Engineer: The target is a bacterial TIGR02450 family Trp-rich protein.

Target sequence: MNTFSTDTLLFSKWTKESRHELTERFYLVVACQRDAQGQLQQVVMQDINTLLEQEMDWHELEDPAHWHMGWN

Starting minibinder sequence: QKEEIRKKLFEIIDEADEELQANPGSDAPPKAAKKLEVFEPKILVEAAREVWRELSEAGASIKVLGIAAYLHWEARRLLKEAEEAAASGQ

Modelled complex:
């Protein structure tokens, strides 16, 4: 399980893992969407190689089978 | 003019790269990105996309491409804010 603080996710760097692809994809967290109580709900991830964005549940970043921290 | 914005974008990218090198673990956007707020948003978005594409085709590092991609995202956010302000003024 990836370990990180939800308070420091903005502008963090991520790599998406894929079982079916040989190339890594690089993402940047460009926005954090919080509820009225300040609890993180969604993150907006920007693919650096396409400029396309996607919203996703922040909990998905905890899965090291699909994501790891950093652009190595 | 778009050419002037393009030149400024390369300067902002260099400044942001220096900020990130000085603070490699930073979780904050580069302060240099605030300089985008002085430009016309529609032209800024176009120029930022072109700068990103030029750097991508030139084989720039992922760190530099990441800065360029962020500036494009920020330009689009500024454009959306300007469009929302115009709509609410009706």
């Amino acid at each position: 399980m990836n370990t990180f603080s939800t308070d420091t996710l903005l502008f963090s760097k991520w790599t998406k893992e894929s079982r079916h692809e040989l190339t890594e994809r690089f993402y940047l967290v460009v926005a954090c969407q919080r509820d009225a109580q300040g609890q993180l709900q969604q993150v907006v991830m920007q693919d650096i190689n396409t400029l396309l964005e996607q919203e996703m549940d922040w909990h998905e970043l905890e899965d090291p089978a699909h994501w790891h921290m950093g652009w190595n | 003019q778009k050419e002037e914005i393009r030149k400024k974008l390369f300067e902002i990218i260099d400044e942001a790269d220096e900020e990130l090198q000085a603070n490699p673990g930073s979780d904050a956007p580069p302060k240099a990105a605030k300089k985008l707020e002085v430009f016309e948003p529609k032209i800024l978005v176009e120029a930022a996309r072109e700068v990103w594409r030029e750097l991508s085709e030139a084989g720039a590092s992922i760190k530099v491409l990441g800065i360029a991609a962020y500036l494009h995202w920020e330009a689009r956010r500024l454009l959306k804010e300007a469009e929302e302000a115009a709509a609410s003024g009706q």

Analyst: Every structure and effect on binding here is a prediction model's presumably reasonable guess, not a measurement.

Engineer: The binder's Arg76, on helix 4, forms a salt bridge with target Glu53. Does p.Arg76Tyr improve complementarity at the interface?

Analyst: No, predicted binding worsens, so the starting design remains our reference, the best so far. The variant has no reliable placement on the target. The aromatic ring may be awkward to accommodate here.

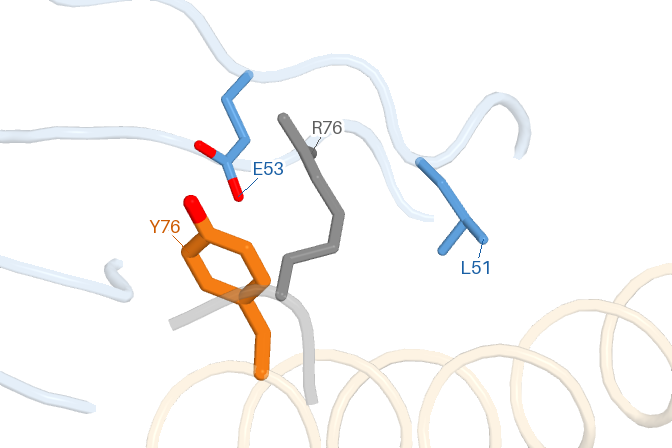
Binder mutation p.Arg76Tyr, with the old side chain gray, the new one orange, and target Leu51 and Glu53 blue. These views use one predicted model apiece and draw its polar contacts as dashes; the discussion ignores those that don't recur across predictions.

Engineer: Evaluate the effect on affinity of p.Arg76Glu, which reverses the binder's charge in that salt bridge.

Analyst: No discernible effect is predicted, and the reference stands. Glu76 makes no lasting contact with the target, which suggests that the bridge contributes little and that tyrosine's trouble goes beyond losing it.

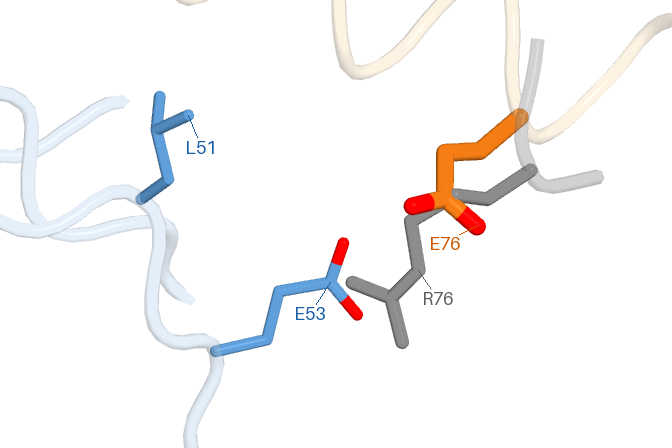
Binder mutation p.Arg76Glu with target Leu51 and Glu53.

Engineer: Binder Ile62, on helix 4, rests against target Phe26, Ile48 and Trp71. If the p.Ile62Leu variant were built, would it beat the reference?

Analyst: Probably not; they are predicted to be even, so isoleucine stays. Leucine keeps Phe26 and Trp71 but loses Ile48. Similar hydrophobic bulk against the two rings seems to suffice.

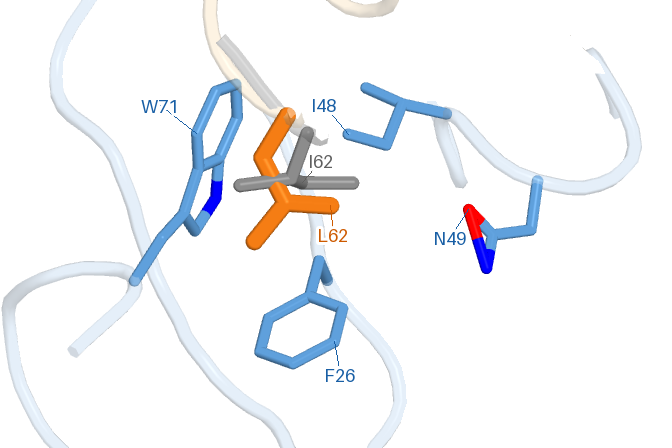
Binder mutation p.Ile62Leu with target Phe26, Ile48, Asn49 and Trp71.

Engineer: Binder Ala69, on helix 4, sits against target Ile48, and its backbone hydrogen-bonds to target Gln46. How would you describe the impact of p.Ala69Ser?

Analyst: Negative, most likely, going by the prediction, so alanine stays. No dependable bound arrangement emerges. A hydroxyl beside a hydrophobic side chain may give up water without finding a replacement partner.

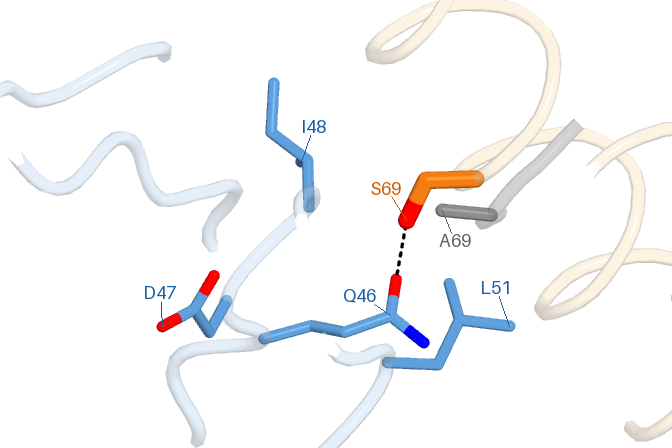
Binder mutation p.Ala69Ser with target Gln46, Asp47, Ile48 and Leu51.

Engineer: Binder Leu65, on helix 4, only grazes target Ile48. Does p.Leu65Glu improve the fit?

Analyst: No, modelled binding worsens, and leucine is kept. The binder's placement is uncertain, but a plausible cause is the cost of holding a charge next to that nonpolar loop residue.

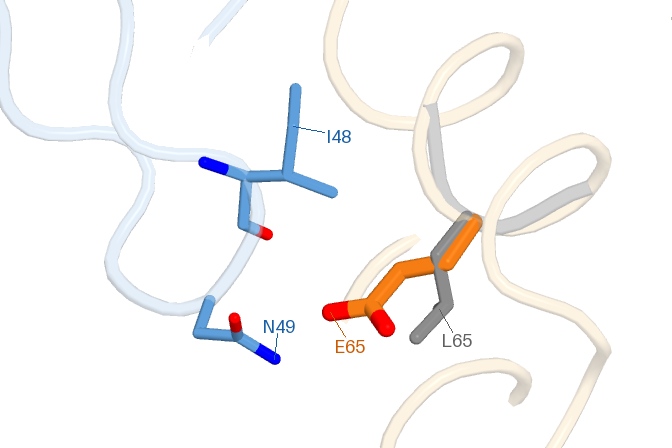
Binder mutation p.Leu65Glu, laid onto the reference's pose, with target Ile48 and Asn49.

Engineer: Binder Trp73, on helix 4, lies against the target's strand residues Val30 and Glu53. Evaluate the effect of p.Trp73His.

Analyst: Predicted affinity increases, and this design becomes the reference. His73 still meets Val30 and now hydrogen-bonds to Glu53. A smaller, more polar ring probably suits a spot where a hydrophobic side chain adjoins a carboxylate.

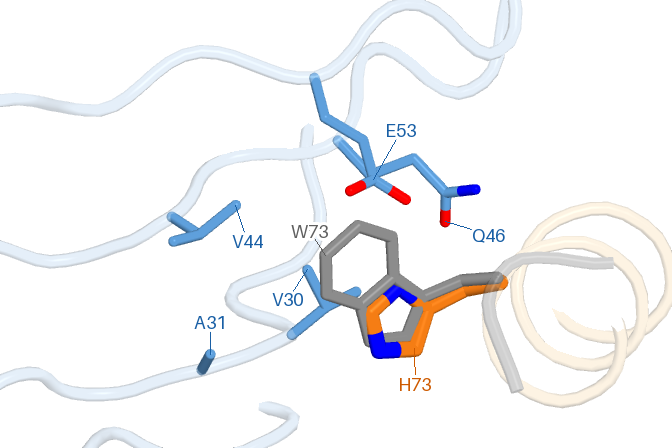
Binder mutation p.Trp73His with target Val30, Ala31, Val44, Gln46 and Glu53.

Engineer: Binder Tyr70, on helix 4, covers the target's strand residues Phe11 and Leu28. Would a design with p.Tyr70Ile beat the reference?

Analyst: Probably not; it is predicted to fall far short, so tyrosine stays. Ile70 reaches only Leu28. Binder Asp27 also loses its contact with target Ser12, and binder Ala69 its hydrogen bond to target Gln46. The shorter, branched side chain may unsettle the wider interface.

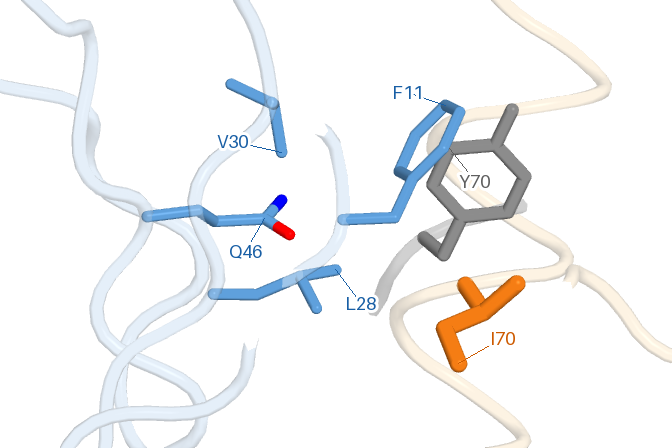
Binder mutation p.Tyr70Ile with target Phe11, Leu28, Val30 and Gln46.

Engineer: Back at binder Ile62, against target Phe26, Ile48 and Trp71, what is the impact of p.Ile62Lys?

Analyst: Most likely negative, as computed, so the reference is unchanged. Lysine keeps all three partners and adds a hydrogen bond to the backbone of target Trp71, while binder Asp27 parts from target Ser12. These contacts do not clearly explain the decline.

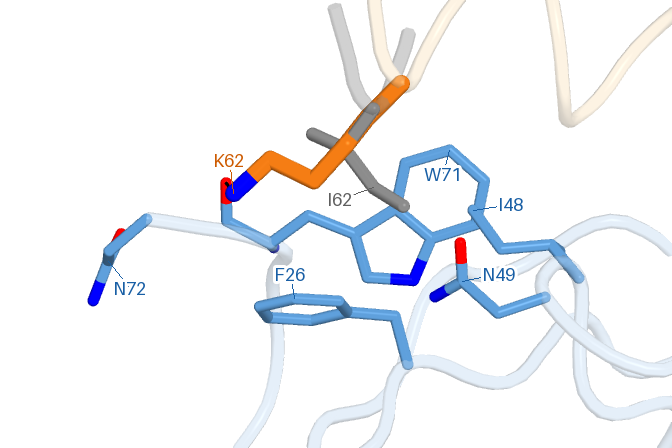
Binder mutation p.Ile62Lys with target Phe26, Ile48, Asn49, Trp71 and Asn72.

Engineer: Does p.Ile62Met complement that same hydrophobic patch better than isoleucine does?

Analyst: No, predicted binding worsens greatly, and the mutation is dropped. The complex is too uncertain to read contacts from, so the size of the loss is unexplained. Hydrophobic character alone is apparently not enough.

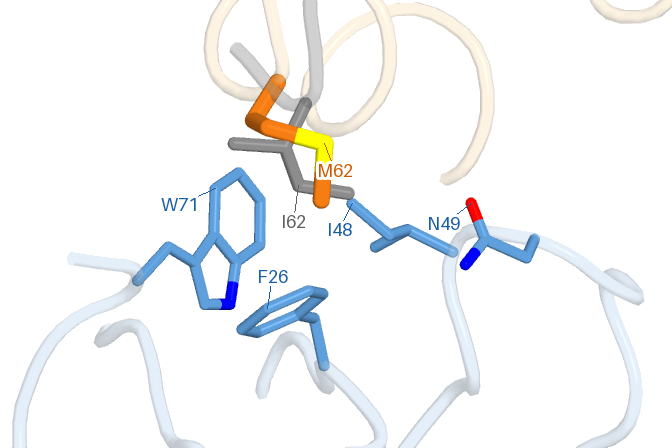
Binder mutation p.Ile62Met with target Phe26, Ile48, Asn49 and Trp71.

Engineer: On helix 2, binder Pro29 touches target Phe11. Evaluate the effect of p.Pro29Leu on affinity.

Analyst: Computed affinity increases, making this the reference, with Leu29 alongside His73. Leucine still touches Phe11, although binder Asp27 loses target Ser12. It may cover the ring better or let helix 2 settle differently; the contacts alone do not say.

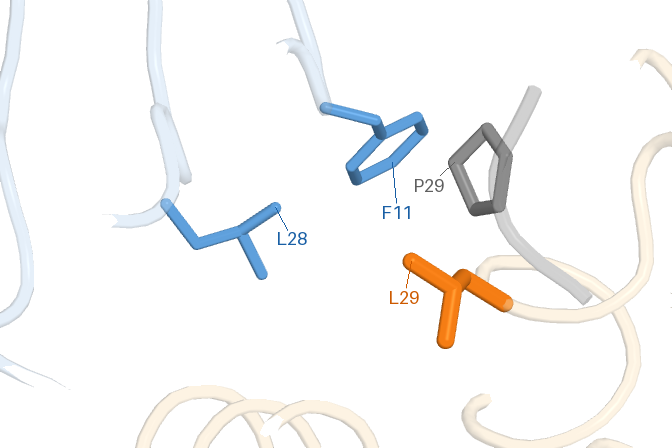
Binder mutation p.Pro29Leu with target Phe11 and Leu28.

Engineer: Binder Leu65 makes only glancing contact with target Ile48. Assuming p.Leu65Tyr were built, would it outdo the reference?

Analyst: Probably not; it is expected to fall well short, so leucine remains. No convincing bound pose is found. The ring may be too bulky, and both this and glutamate suggest that the site dislikes polar groups.

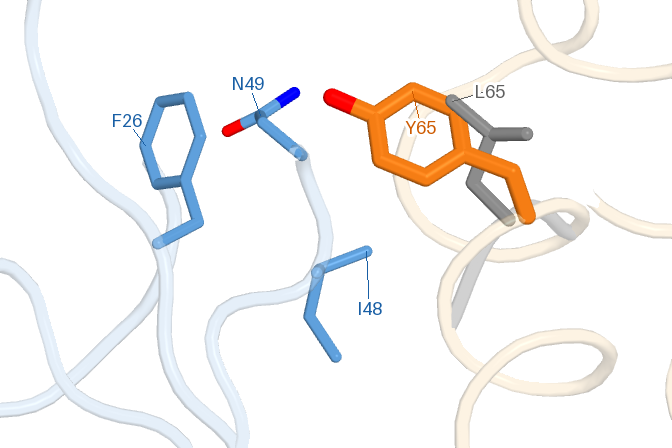
Binder mutation p.Leu65Tyr, laid onto the reference's pose, with target Phe26, Ile48 and Asn49.

Engineer: Binder Tyr70 spans target Phe11 and Leu28. How would you describe the impact of p.Tyr70Val?

Analyst: Strongly negative, according to the prediction, and tyrosine is retained. Val70 contacts only Phe11. Binder His73 gains a hydrogen bond to the backbone of target Val30, which evidently does not compensate. Like isoleucine, valine seems too short to serve both partners.

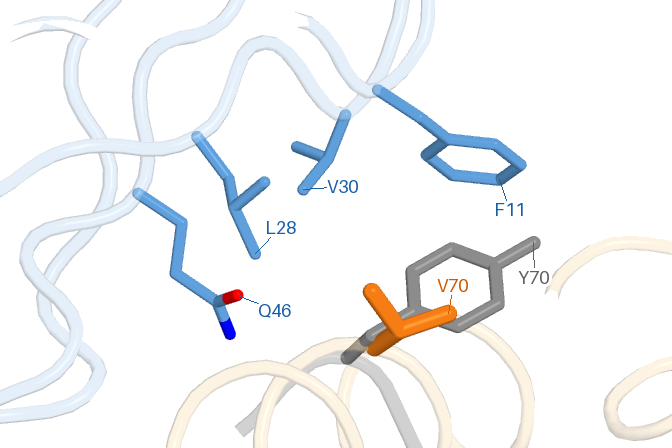
Binder mutation p.Tyr70Val with target Phe11, Leu28, Val30 and Gln46.

Engineer: Binder Arg76 pairs with target Glu53. Does p.Arg76Lys improve complementarity?

Analyst: No, predicted binding is essentially unchanged, so arginine stays. Lysine keeps the positive charge but has no persistent target contact, again suggesting that this salt bridge is dispensable.

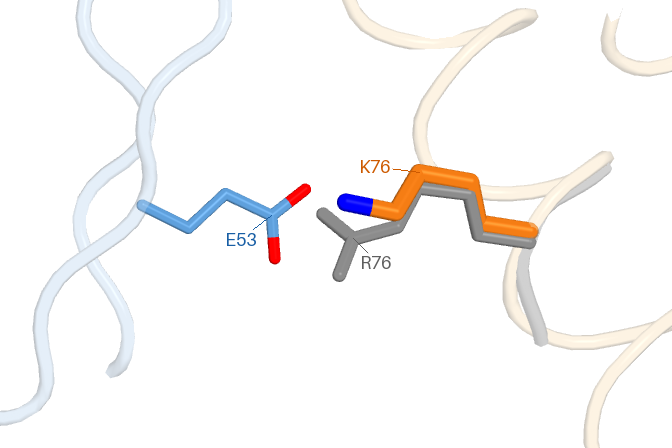
Binder mutation p.Arg76Lys with target Glu53.

Engineer: Evaluate p.Tyr70Leu, which replaces the binder's ring over target Phe11 and Leu28.

Analyst: Modelled affinity decreases, and the reference holds. Leu70 touches both partners, which may be why the loss is milder than with isoleucine or valine. Tyrosine's broad aromatic face probably provides packing that none of the three can match.

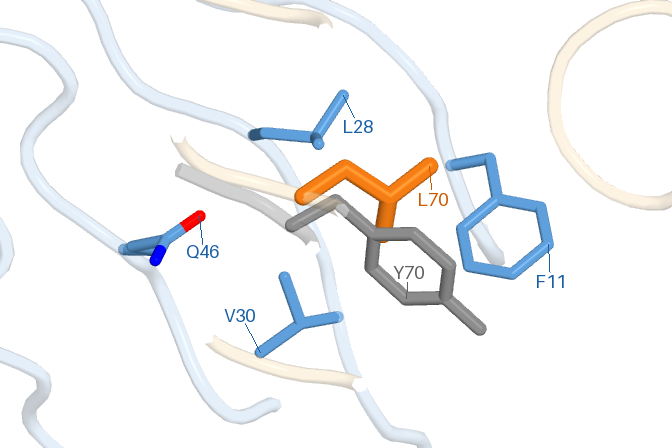
Binder mutation p.Tyr70Leu with target Phe11, Leu28, Val30 and Gln46.

Engineer: Binder Leu29 leans on target Phe11. Would p.Leu29Trp, if built, beat the reference?

Analyst: Probably not; the prediction puts them level, so leucine is kept. Trp29 reaches target Leu28 as well as Phe11, but the added contact brings no evident benefit.

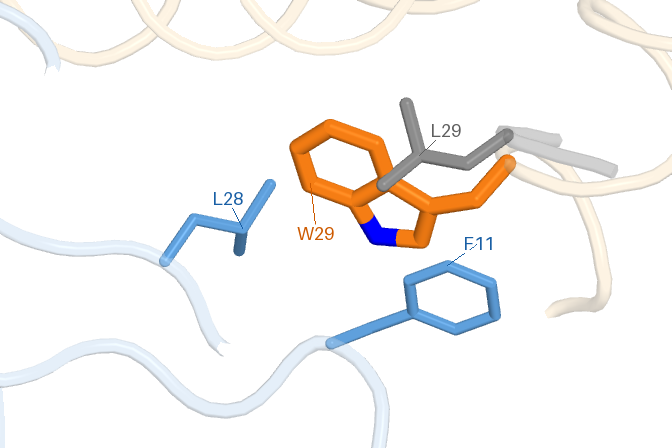
Binder mutation p.Leu29Trp with target Phe11 and Leu28.

Engineer: And what is the impact of p.Leu29Phe, at that same contact with target Phe11?

Analyst: Negligible, most likely, as modelled, and leucine again stays. Phe29 also meets target Phe11 and Leu28. Leucine seems to supply as much hydrophobic surface as this position can use.

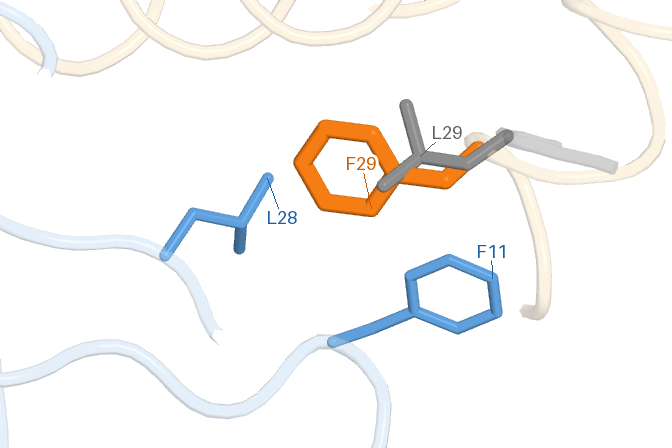
Binder mutation p.Leu29Phe with target Phe11 and Leu28.

Engineer: Binder Ile62 still contacts target Phe26, Ile48 and Trp71. Does p.Ile62Lys improve complementarity in the present reference?

Analyst: Yes, predicted binding improves, and this design becomes the reference. Lys62 meets the same three residues, presumably through its hydrocarbon stem, without the earlier hydrogen bond to target Trp71.

The only sequence difference from the earlier lysine design is binder Leu29, so the effect appears to depend on context. The contact between binder Asp27 and target Ser12 is already gone, perhaps leaving lysine less to disturb, but the contacts do not establish why the outcome reverses.

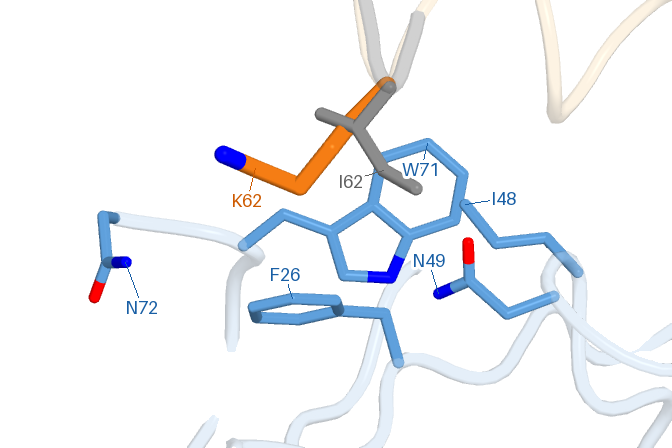
Binder mutation p.Ile62Lys with target Phe26, Ile48, Asn49, Trp71 and Asn72.

Engineer: Next along helix 4, binder Lys63 just brushes target Lys13 and Trp71. Evaluate the effect of p.Lys63Asp.

Analyst: Predicted affinity increases, and the mutation joins the reference. Asp63 forms a salt bridge with target Lys13. The likely reason is that an attractive pair replaces two neighboring positive charges.

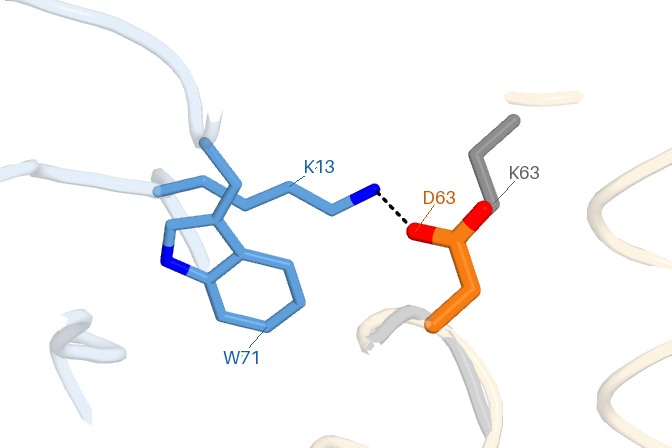
Binder mutation p.Lys63Asp with target Lys13 and Trp71.

Engineer: Binder Ala69 nestles against target Ile48, with its backbone bonded to target Gln46. Assuming p.Ala69Leu were built, would it beat the reference?

Analyst: Probably not; it is computed to fall far behind, so alanine stays. The binder cannot be placed with confidence. Together with serine's result, this suggests that the helix lies too close to the target here for anything much larger than a methyl group.

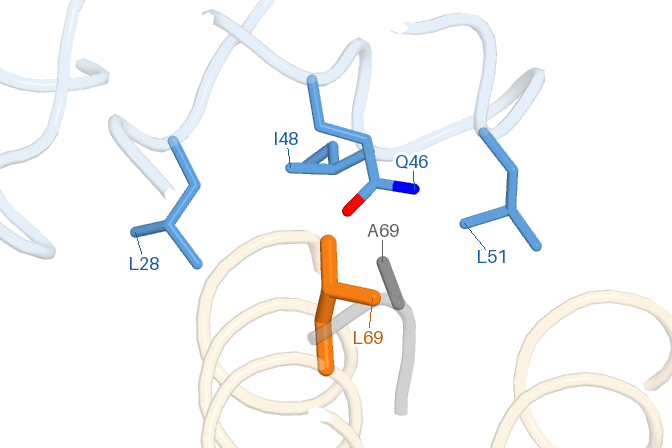
Binder mutation p.Ala69Leu with target Leu28, Gln46, Ile48 and Leu51.

Engineer: Which design is best overall?

Analyst: The one carrying p.Pro29Leu, p.Ile62Lys, p.Lys63Asp and p.Trp73His. It is predicted to bind far better than the starting design, and its interface is modelled with confidence.

Final sequence: QKEEIRKKLFEIIDEADEELQANPGSDALPKAAKKLEVFEPKILVEAAREVWRELSEAGASKDVLGIAAYLHHEARRLLKEAEEAAASGQ

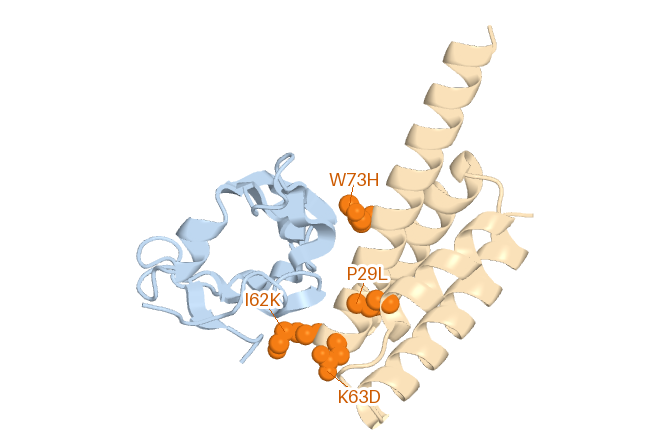
The whole final complex, with the target pale blue, the binder pale orange, and side chains that differ from the start as orange spheres.

Engineer: What does this target want from a binder?

Analyst: The predictions favor an interface carried mainly by helix 4. They prefer an aromatic side chain at binder position 70, where tyrosine ends up against target Phe11 and Val30, and a tiny nonpolar one at 69, beside target Gln46 and Ile48. At 73 they favor histidine, which touches target Val30 and hydrogen-bonds to Glu53, and at 63 an aspartate facing target Lys13. Position 62 covers target Phe26, Ile48 and Trp71, with lysine preferred only once binder Leu29 is present.

On helix 2, binder Leu29 and Pro30 meet target Phe11, and larger aromatics at 29 do about as well as leucine. Binder Trp52 hydrogen-bonds to the backbone of target Ile48 and lies along target Asn49, Thr50 and Leu51, while binder His72 also touches that Leu51. No design varies binder positions 30, 52 or 72, so their importance is inferred from contacts alone.

In the binder, the predictions argue against serine or leucine at 69, aliphatic replacements at 70, methionine at 62, and glutamate or tyrosine at 65, however light leucine's contact looks there. Position 76 appears to need no salt bridge and accepts either charge, but tyrosine is best avoided.